# Antibody Fv substitutions at the surface of a TfuA-like core domain

Target, a TfuA-like core domain-containing protein from Methanomassiliicoccus: MTTFVYVGPSMPHEDACKILNAEYLPPVKRGDLQNIPDDVDTVVIIDGVLLNDAAVGHREILSLLKSGINVIGGGSMGALRAAELGSFGMKGLGRIYEEYKSGRVDGDDEVVLAYDPFSLAPLSEPLINFRLNLYEAVNNDVISKNVADEIISALKKVYYPHRTDKKFTEIVSLFLNEPECGSFLTYWNYNFKDYKNLDAKIILESLKK

Starting Fv: VH: EVQLVQSGPELKKPGASVKVSCKASGYTFTSYIMNWVRQAPGQGLEWMGWIITLTGKPTYADDFKGRFVFSLDTSVSTAYLQISSLKAEDTAVYYCERPSRYSNWGQGTLVTVSS VL: DIQVTQSPSSLSASVGDRVTITCITSTDINYFLNWYQQKPGKVPKLLISGADDLKPGVPSRFSGSGSGTDFTLTISSLQPEDVATYYCLQIYGASLTFGQGTKVEIK

Predicted complex (target, then binder):
Amino acid sequence: MTTFVYVGPSMPHEDACKILNAEYLPPVKRGDLQNIPDDVDTVVIIDGVLLNDAAVGHREILSLLKSGINVIGGGSMGALRAAELGSFGMKGLGRIYEEYKSGRVDGDDEVVLAYDPFSLAPLSEPLINFRLNLYEAVNNDVISKNVADEIISALKKVYYPHRTDKKFTEIVSLFLNEPECGSFLTYWNYNFKDYKNLDAKIILESLKK
Amino acid sequence: EVQLVQSGPELKKPGASVKVSCKASGYTFTSYIMNWVRQAPGQGLEWMGWIITLTGKPTYADDFKGRFVFSLDTSVSTAYLQISSLKAEDTAVYYCERPSRYSNWGQGTLVTVSS
Amino acid sequence: DIQVTQSPSSLSASVGDRVTITCITSTDINYFLNWYQQKPGKVPKLLISGADDLKPGVPSRFSGSGSGTDFTLTISSLQPEDVATYYCLQIYGASLTFGQGTKVEIK
């Protein structure tokens, strides 16, 4: 039996295949789940297209669940869908899923990003990665909660394809003076975690036989 | 792929100046700070300071205030270390380092100060 | 400046031995300590950030622990390729400080 994994900007397919033998597909879009081959028993949704009418709908996922297919979500769009459909049998894994499940974050703006449609490489950073890393910095007393909240608020006003590491650095430099700006950026540069990648790894590791 | 490629080795006389370059590729240069680190022959690593590549603002360790100057040319994604009034004790390998999840290091530039 | 005292300055151990290296800081630096490995003739490599966060591609026999002022790098089973000098780096505040290094050799 075969596993389908929909992933792109969260983890390159060549890295993912080193963890788990599976069929790796680009970010899921509307209609993709309607023609799943009979030999597929597991569908993993990590990345998906989040534009309006192009996003995979709840009905497509529910149809898979009714057919007895094991559906697992996490990392990006999959995390949001797993939090929405958990009561219908969709499984969720990873830190971003837990943030949605608990209600600490809401909405697709947290996970939306721009990516290259050919290489699948990310061109921007999802808001959730900034948020979770800023929470960690606050917990470690690297930056005050007030400044972290101002940075998050400024990032939310940025159109999502422009939420880049450079834009983040620009925003930080507006709220911190030297030497605090350099100290924070040093911490950030060394300790930044890509939670969608880490969550993808957690999901793939969980499926090893 | 992130790469930091430094200029080649330098042989200088006391009192001269040297300018070490560190050309970055594979990432957005202004998104990460750049550290400079010294290692004298047979000795440990010594942090010299950083420069915020977005703003050009340097910070120097106390022992490196004065004769050591960090600068940038963002148009070619390059950081520079200039050492003036060279002394024999400046003989060392000088590294640029990008703080990151992987900590990317330049290959090092040997500066030898000898009469 | 925050002082960092690293010990021992050198050690010699057999393949398979458990190796422990310590760094002690003059003030509380929370978790803001990195560990580096520098093999002979090579550039330094980051092994651990944030005292205990093992970086991608680093063998699992390496681990870090500690917080505040006392920090430890452990190699659970020393391998021949682990011959190197190890450094800690405190990244707290407006200046950074390397420990003086620990040279690890095989008997």

The site was largely helical, comprising D165, K166, T169 and E170, the stretch from E178 to Y190, and a patch around N140. Heavy-chain loops covered most of it, the light chain reached N140, and both chains met at Y190. Binder residues carry the prefix H: or L: and are numbered sequentially along each chain; target residues have no prefix.

All structures and outcomes here came from prediction, not from measurement. Each design was built on, and compared with, the best one up to that point, called the parent.

## The heavy-chain face

H:L54F enlarged a CDR-H2 leucine that rested on T169 and E170. The substitution was predicted neither to help nor to hurt binding, and the parent was kept. The phenylalanine preserved both contacts and also reached K166, but extra surface against these polar residues apparently offered little.

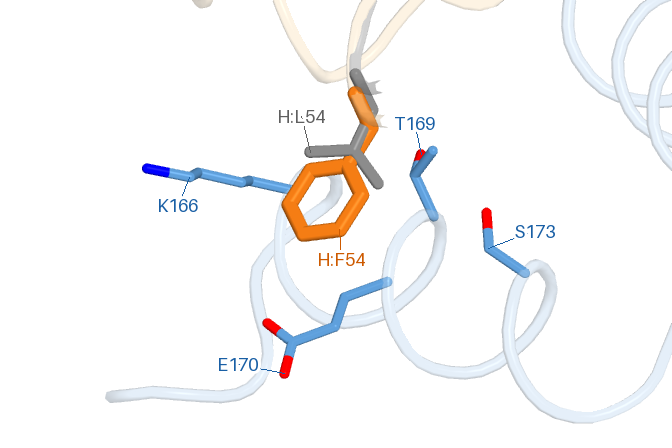
H:L54F beside K166, T169, E170 and S173, with the old side chain in gray, the new one in orange and target residues in blue. These views use one predicted model apiece and draw its polar contacts as dashes; the text counts only contacts that most of the models share.

H:I33V shortened a CDR-H1 residue that lay against L185 and T186 and hydrogen-bonded to N189 through its backbone. Predicted binding paralleled that of the parent, which stayed in place. Valine kept the L185 contact and the hydrogen bond while losing T186, suggesting that the missing methyl group contributed little.

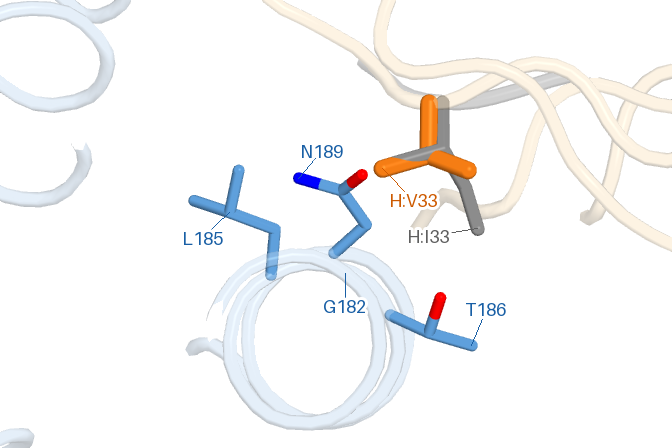
H:I33V with G182, L185, T186 and N189.

H:P99W replaced a CDR-H3 proline nestled against N189 and Y190. The variant was predicted to engage the target far less strongly than the parent and was discarded. It could not be placed on the target reliably, so its contacts were unknown. An indole ring was probably too large for this central position.

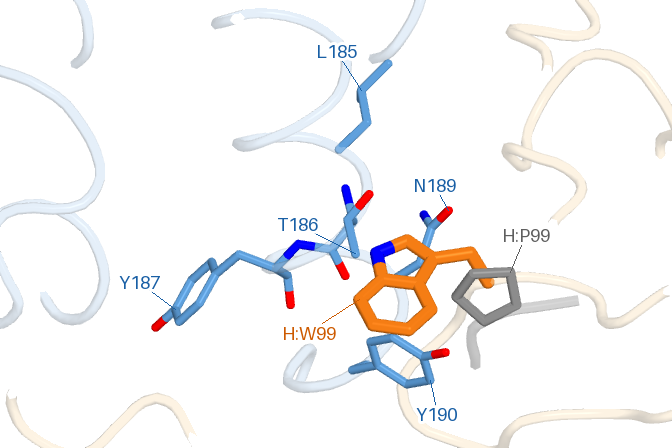
H:P99W, overlaid on the parent's pose, with L185, T186, Y187, N189 and Y190.

H:S31D altered a CDR-H1 serine that touched D165 and formed hydrogen bonds with the K166 backbone and, through its own backbone, with T169. The substitution hurt predicted binding and was not kept. The aspartate sat close to D165, making repulsion between like charges a likely cause. The T169 bond and the contact of H:T28 with K166 also disappeared.

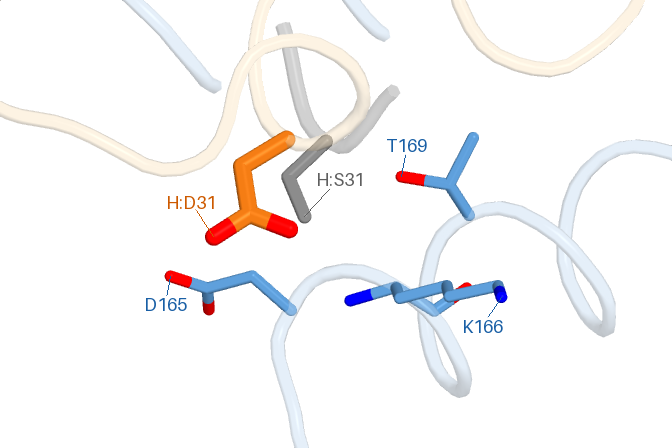
H:S31D with D165, K166 and T169.

H:N35I/H:L54S changed an asparagine hydrogen-bonded to Y190 together with the leucine on T169 and E170. Modelled binding was on a par with the parent's, and the parent was retained. The isoleucine only grazed T186 and Y190, and the serine only grazed T169, E170 and S173. Unless the two effects cancelled, neither original contact was essential, consistent with the earlier tolerance of phenylalanine at H:54.

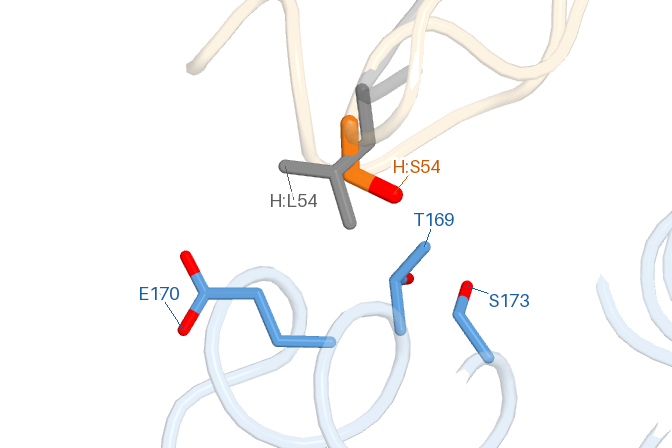
H:L54S with T169, E170 and S173.

H:I52K introduced a positive charge in CDR-H2, where isoleucine lay on C181 and G182. The variant was expected to bind far less strongly than the parent and was dropped. Lysine formed a salt bridge with E178 but gave up the isoleucine's packing, and H:I33 lost its T186 contact and its bond to N189. New hydrogen bonds appeared elsewhere, yet these and the salt bridge seemingly could not compensate.

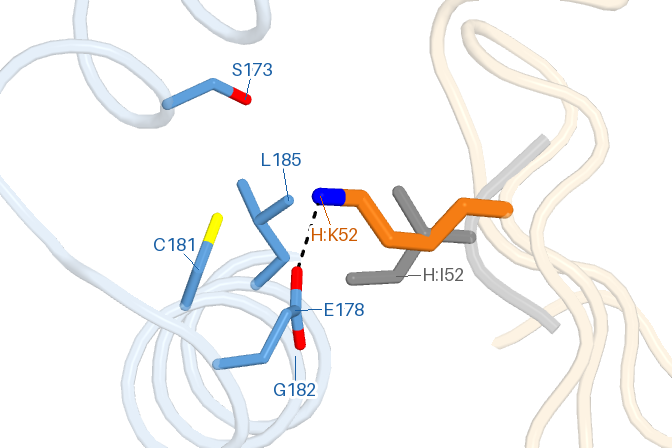
H:I52K with S173, E178, C181, G182 and L185.

H:P99A was another substitution of the proline against N189 and Y190. It helped predicted binding, and this design became the parent. Alanine kept both contacts, and H:Y32 gained a hydrogen bond to D165, although the H:S31 bond to T169 and the H:I33 contact with T186 were lost. Taken with the tryptophan result, this suggested a tight space in which a small, less constrained residue let the loops settle.

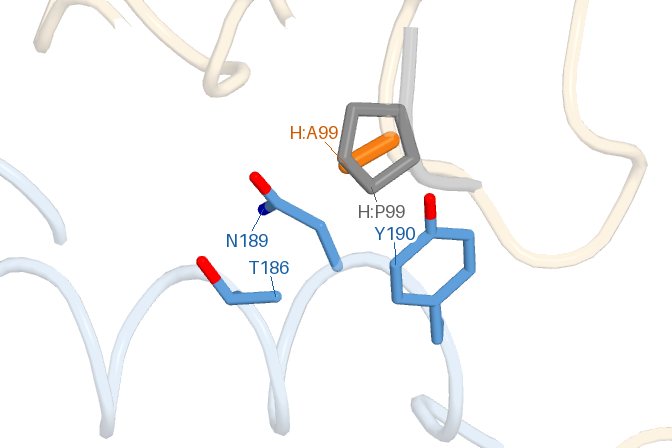
H:P99A with T186, N189 and Y190.

## The light chain and the surroundings of Y190

L:N34W/L:S49T changed a CDR-L1 asparagine that brushed Y190 and a framework serine that brushed Y190 and N191. In predicted binding, the variant underperformed the parent and was set aside. Tryptophan packed against Y190, but threonine had no lasting target contact, and both the H:Y32 bond to D165 and the L:L96 contact with T186 were lost. Crowding between the variable domains was plausible, though neither substitution could be singled out.

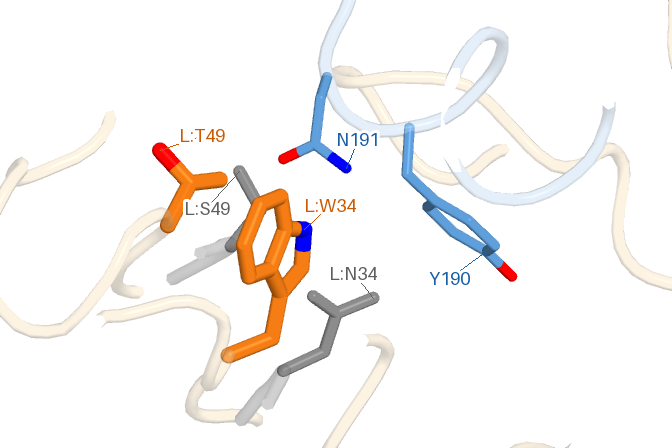
L:N34W/L:S49T with Y190 and N191.

H:S31H/L:S49Y placed aromatic rings at two serines, one against D165 and the K166 backbone, the other at the fringe of Y190 and N191. Computed engagement was far weaker than the parent's, so neither was carried forward. Histidine packed on D165 and K166 and kept the bond to the K166 backbone, whereas tyrosine made no consistent contact. Hydrogen bonds from H:Y32 to D165 and from L:N30 to N140 vanished. Either ring may have shifted the Fv on the site.

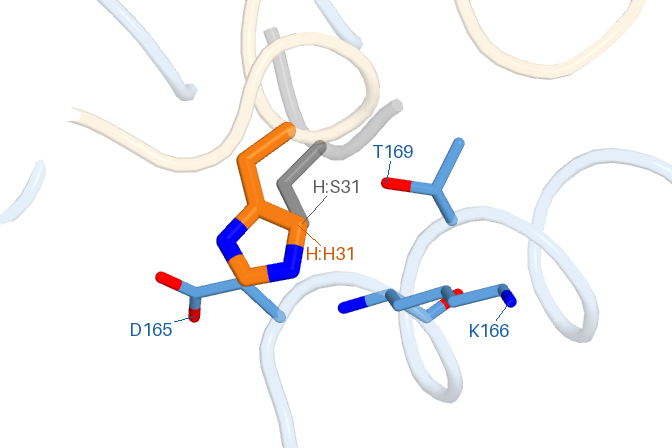
H:S31H with D165, K166 and T169.

L:G93S added a side chain to a CDR-L3 glycine whose backbone hydrogen-bonded to S183. The substitution was predicted to help binding and was adopted into the parent. Serine made only slight contact with S183, without the hydrogen bond, and L:L96 no longer packed on T186. The contacts did not explain the gain; reduced loop flexibility was one possibility.

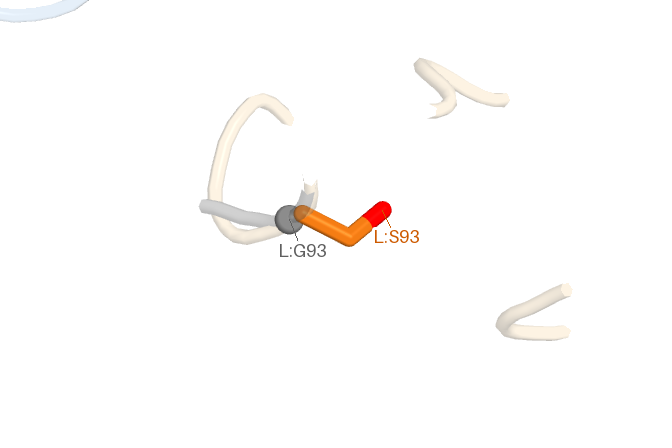
L:G93S, with no target residue near enough to be drawn.

L:G50V replaced a CDR-L2 glycine in marginal contact with N191. The variant's predicted binding fell far below the parent's, and glycine was retained. Valine still only skimmed N191, while H:N35 lost its hydrogen bond to Y190 and H:E97 its packing there. A branched side chain may have strained the loop or displaced the target, loosening the hold on Y190.

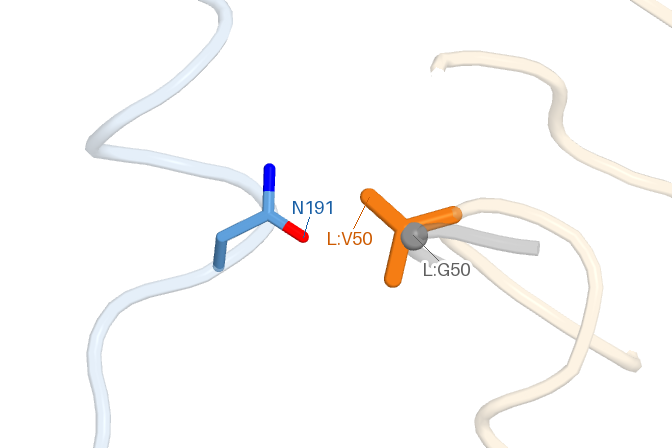
L:G50V with N191.

H:S103P/L:N34L changed a CDR-H3 serine with no persistent target contact and the asparagine bordering Y190. The variant was modelled as engaging the target less strongly than the parent and was not pursued. Both new residues packed on Y190, and L:Y31 gained a hydrogen bond to E136, but L:F32 lost V142 and L:A94 lost P179. As in the design containing L:N34W, added packing on Y190 seemed to come at a cost elsewhere, although L:34 was never changed alone.

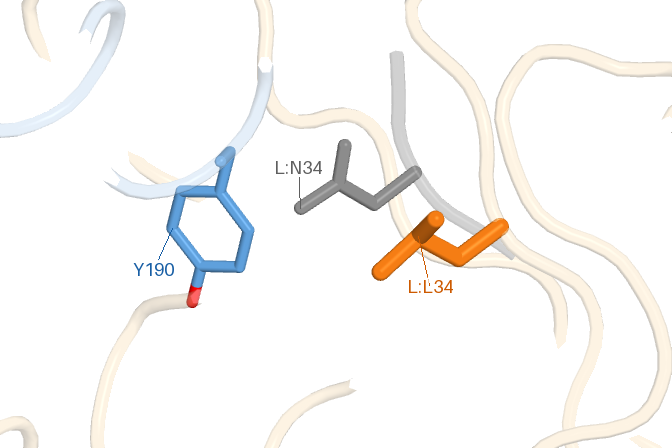
L:N34L with Y190.

## CDR loops at the center and rim of the site

H:R101H altered a CDR-H3 residue joined to N189 by a hydrogen bond between their backbones. The substitution hurt computed binding, and arginine stayed. Histidine preserved that bond and added one to the F192 backbone, while H:S31 regained its bond to T169. These contacts left the decline unexplained, though arginine's length or charge may have mattered.

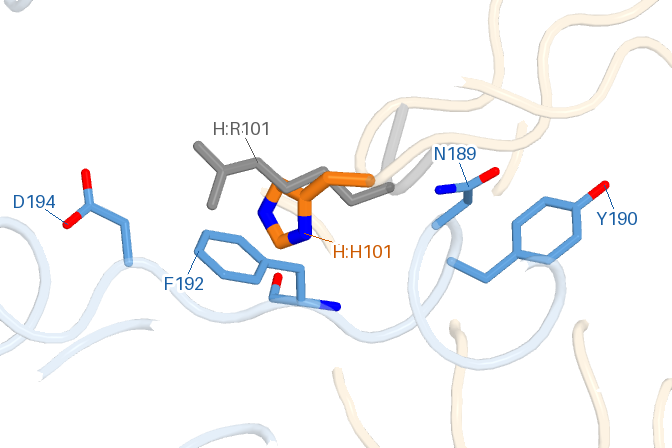
H:R101H with N189, Y190, F192 and D194.

H:I52R/H:S100T replaced the isoleucine, which in this parent rested on G182, and a CDR-H3 serine lightly touching N189 and Y190. The variant was predicted to outperform the parent and took its place. Arginine packed against E178, formed a salt bridge with it and hydrogen-bonded to S173, while threonine remained in light contact. H:S31 and H:Y32 gained contacts with D165, K166 and T169, though some around N189 and Y190 were lost. Arginine's broad guanidinium group may have linked S173 and E178 as lysine had not, but the gain belonged to the pair of substitutions.

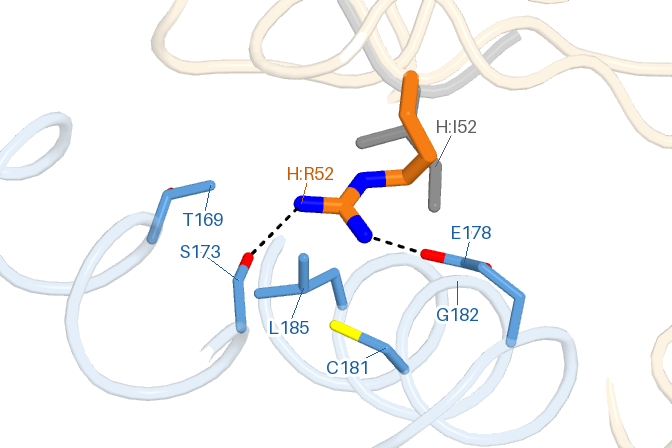
H:I52R with T169, S173, E178, C181, G182 and L185.

L:N30H changed the CDR-L1 asparagine hydrogen-bonded to the N140 backbone. The variant was expected to engage the target less strongly than the parent and was rejected. Histidine made only glancing contact with N140, and across the interface H:W50 and H:R52 lost packing on S183 and E178, respectively. The asparagine amide probably helped anchor this edge of the Fv.

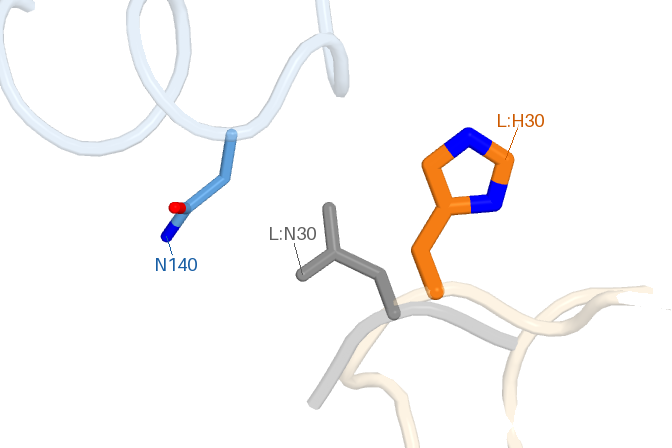
L:N30H with N140.

H:T100S/L:S93G restored two starting residues, replacing the threonine that brushed N189 and Y190 and the serine that brushed S183. The pair greatly hurt predicted binding, and the parent was kept. Glycine recovered its bond to S183 and H:I33 its bond to N189, but the recently gained contacts of H:S31 and H:Y32 were lost. H:T100, L:S93 or both therefore appeared to support the pose indirectly, and H:R52 did not suffice without them.

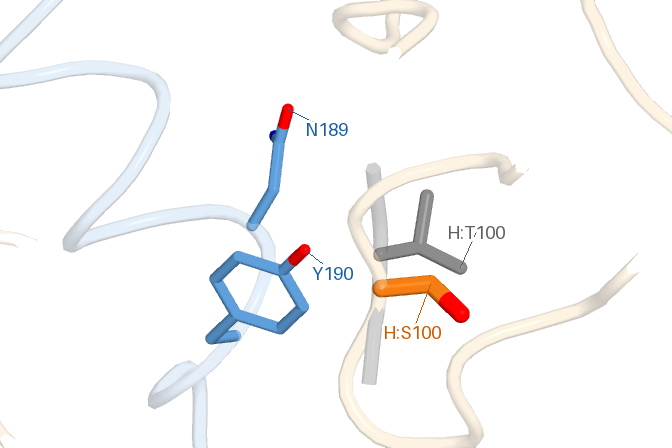
H:T100S with N189 and Y190.

## The resulting interface

The best design carried H:I52R/H:P99A/H:S100T/L:G93S. Its predicted binding was far better than that of the starting Fv, and its interface was modelled with confidence.

Final Fv: VH: EVQLVQSGPELKKPGASVKVSCKASGYTFTSYIMNWVRQAPGQGLEWMGWIRTLTGKPTYADDFKGRFVFSLDTSVSTAYLQISSLKAEDTAVYYCERATRYSNWGQGTLVTVSS VL: DIQVTQSPSSLSASVGDRVTITCITSTDINYFLNWYQQKPGKVPKLLISGADDLKPGVPSRFSGSGSGTDFTLTISSLQPEDVATYYCLQIYSASLTFGQGTKVEIK

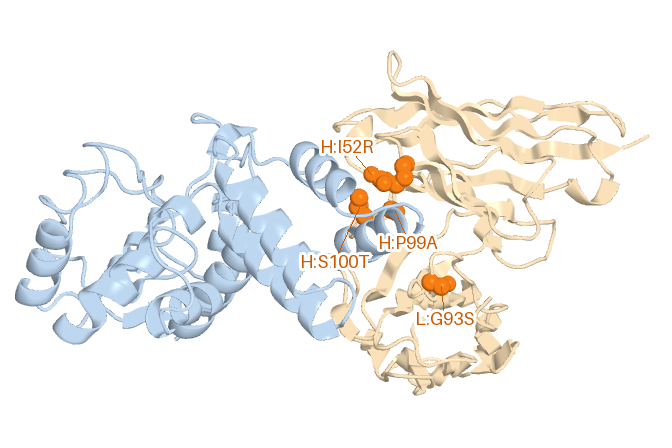
The whole final complex, with the target in pale blue, the binder in pale orange and side chains that differ from the start as orange spheres.

## What the target wants from a binder

The predictions favored surrounding Y190 with hydrogen bonds and close packing from both chains. In the final model, H:N35 and H:E97 bonded to Y190, L:S49 and L:K55 to its backbone, and H:A99, H:R101, L:L46 and L:I91 packed against it. Alanine suited H:99 and glycine suited L:50. Arginine was preferred to histidine at H:101, where the backbone paired with N189.

Around this center, the favored residues were a small, neutral serine at H:31 and a tyrosine at H:32 facing D165, and an asparagine at L:30 for the N140 backbone. Arginine at H:52, spanning S173 and E178, was favored in combination with H:T100 and L:S93, two residues that made little direct contact. Nonpolar side chains at H:33, H:50 and L:32 covered G182, S183, L185, V142 and Y187. H:54 tolerated varied side chains, and H:33 accepted valine.

The predictions argued against negative charge beside D165, tryptophan at H:99, valine at L:50 and lysine alone at H:52. Larger residues at L:34 and L:49 also fared poorly, though only paired substitutions were tested. An added salt bridge or hydrogen bond did not by itself ensure better predicted binding, and each had to be weighed against contacts lost elsewhere on the site.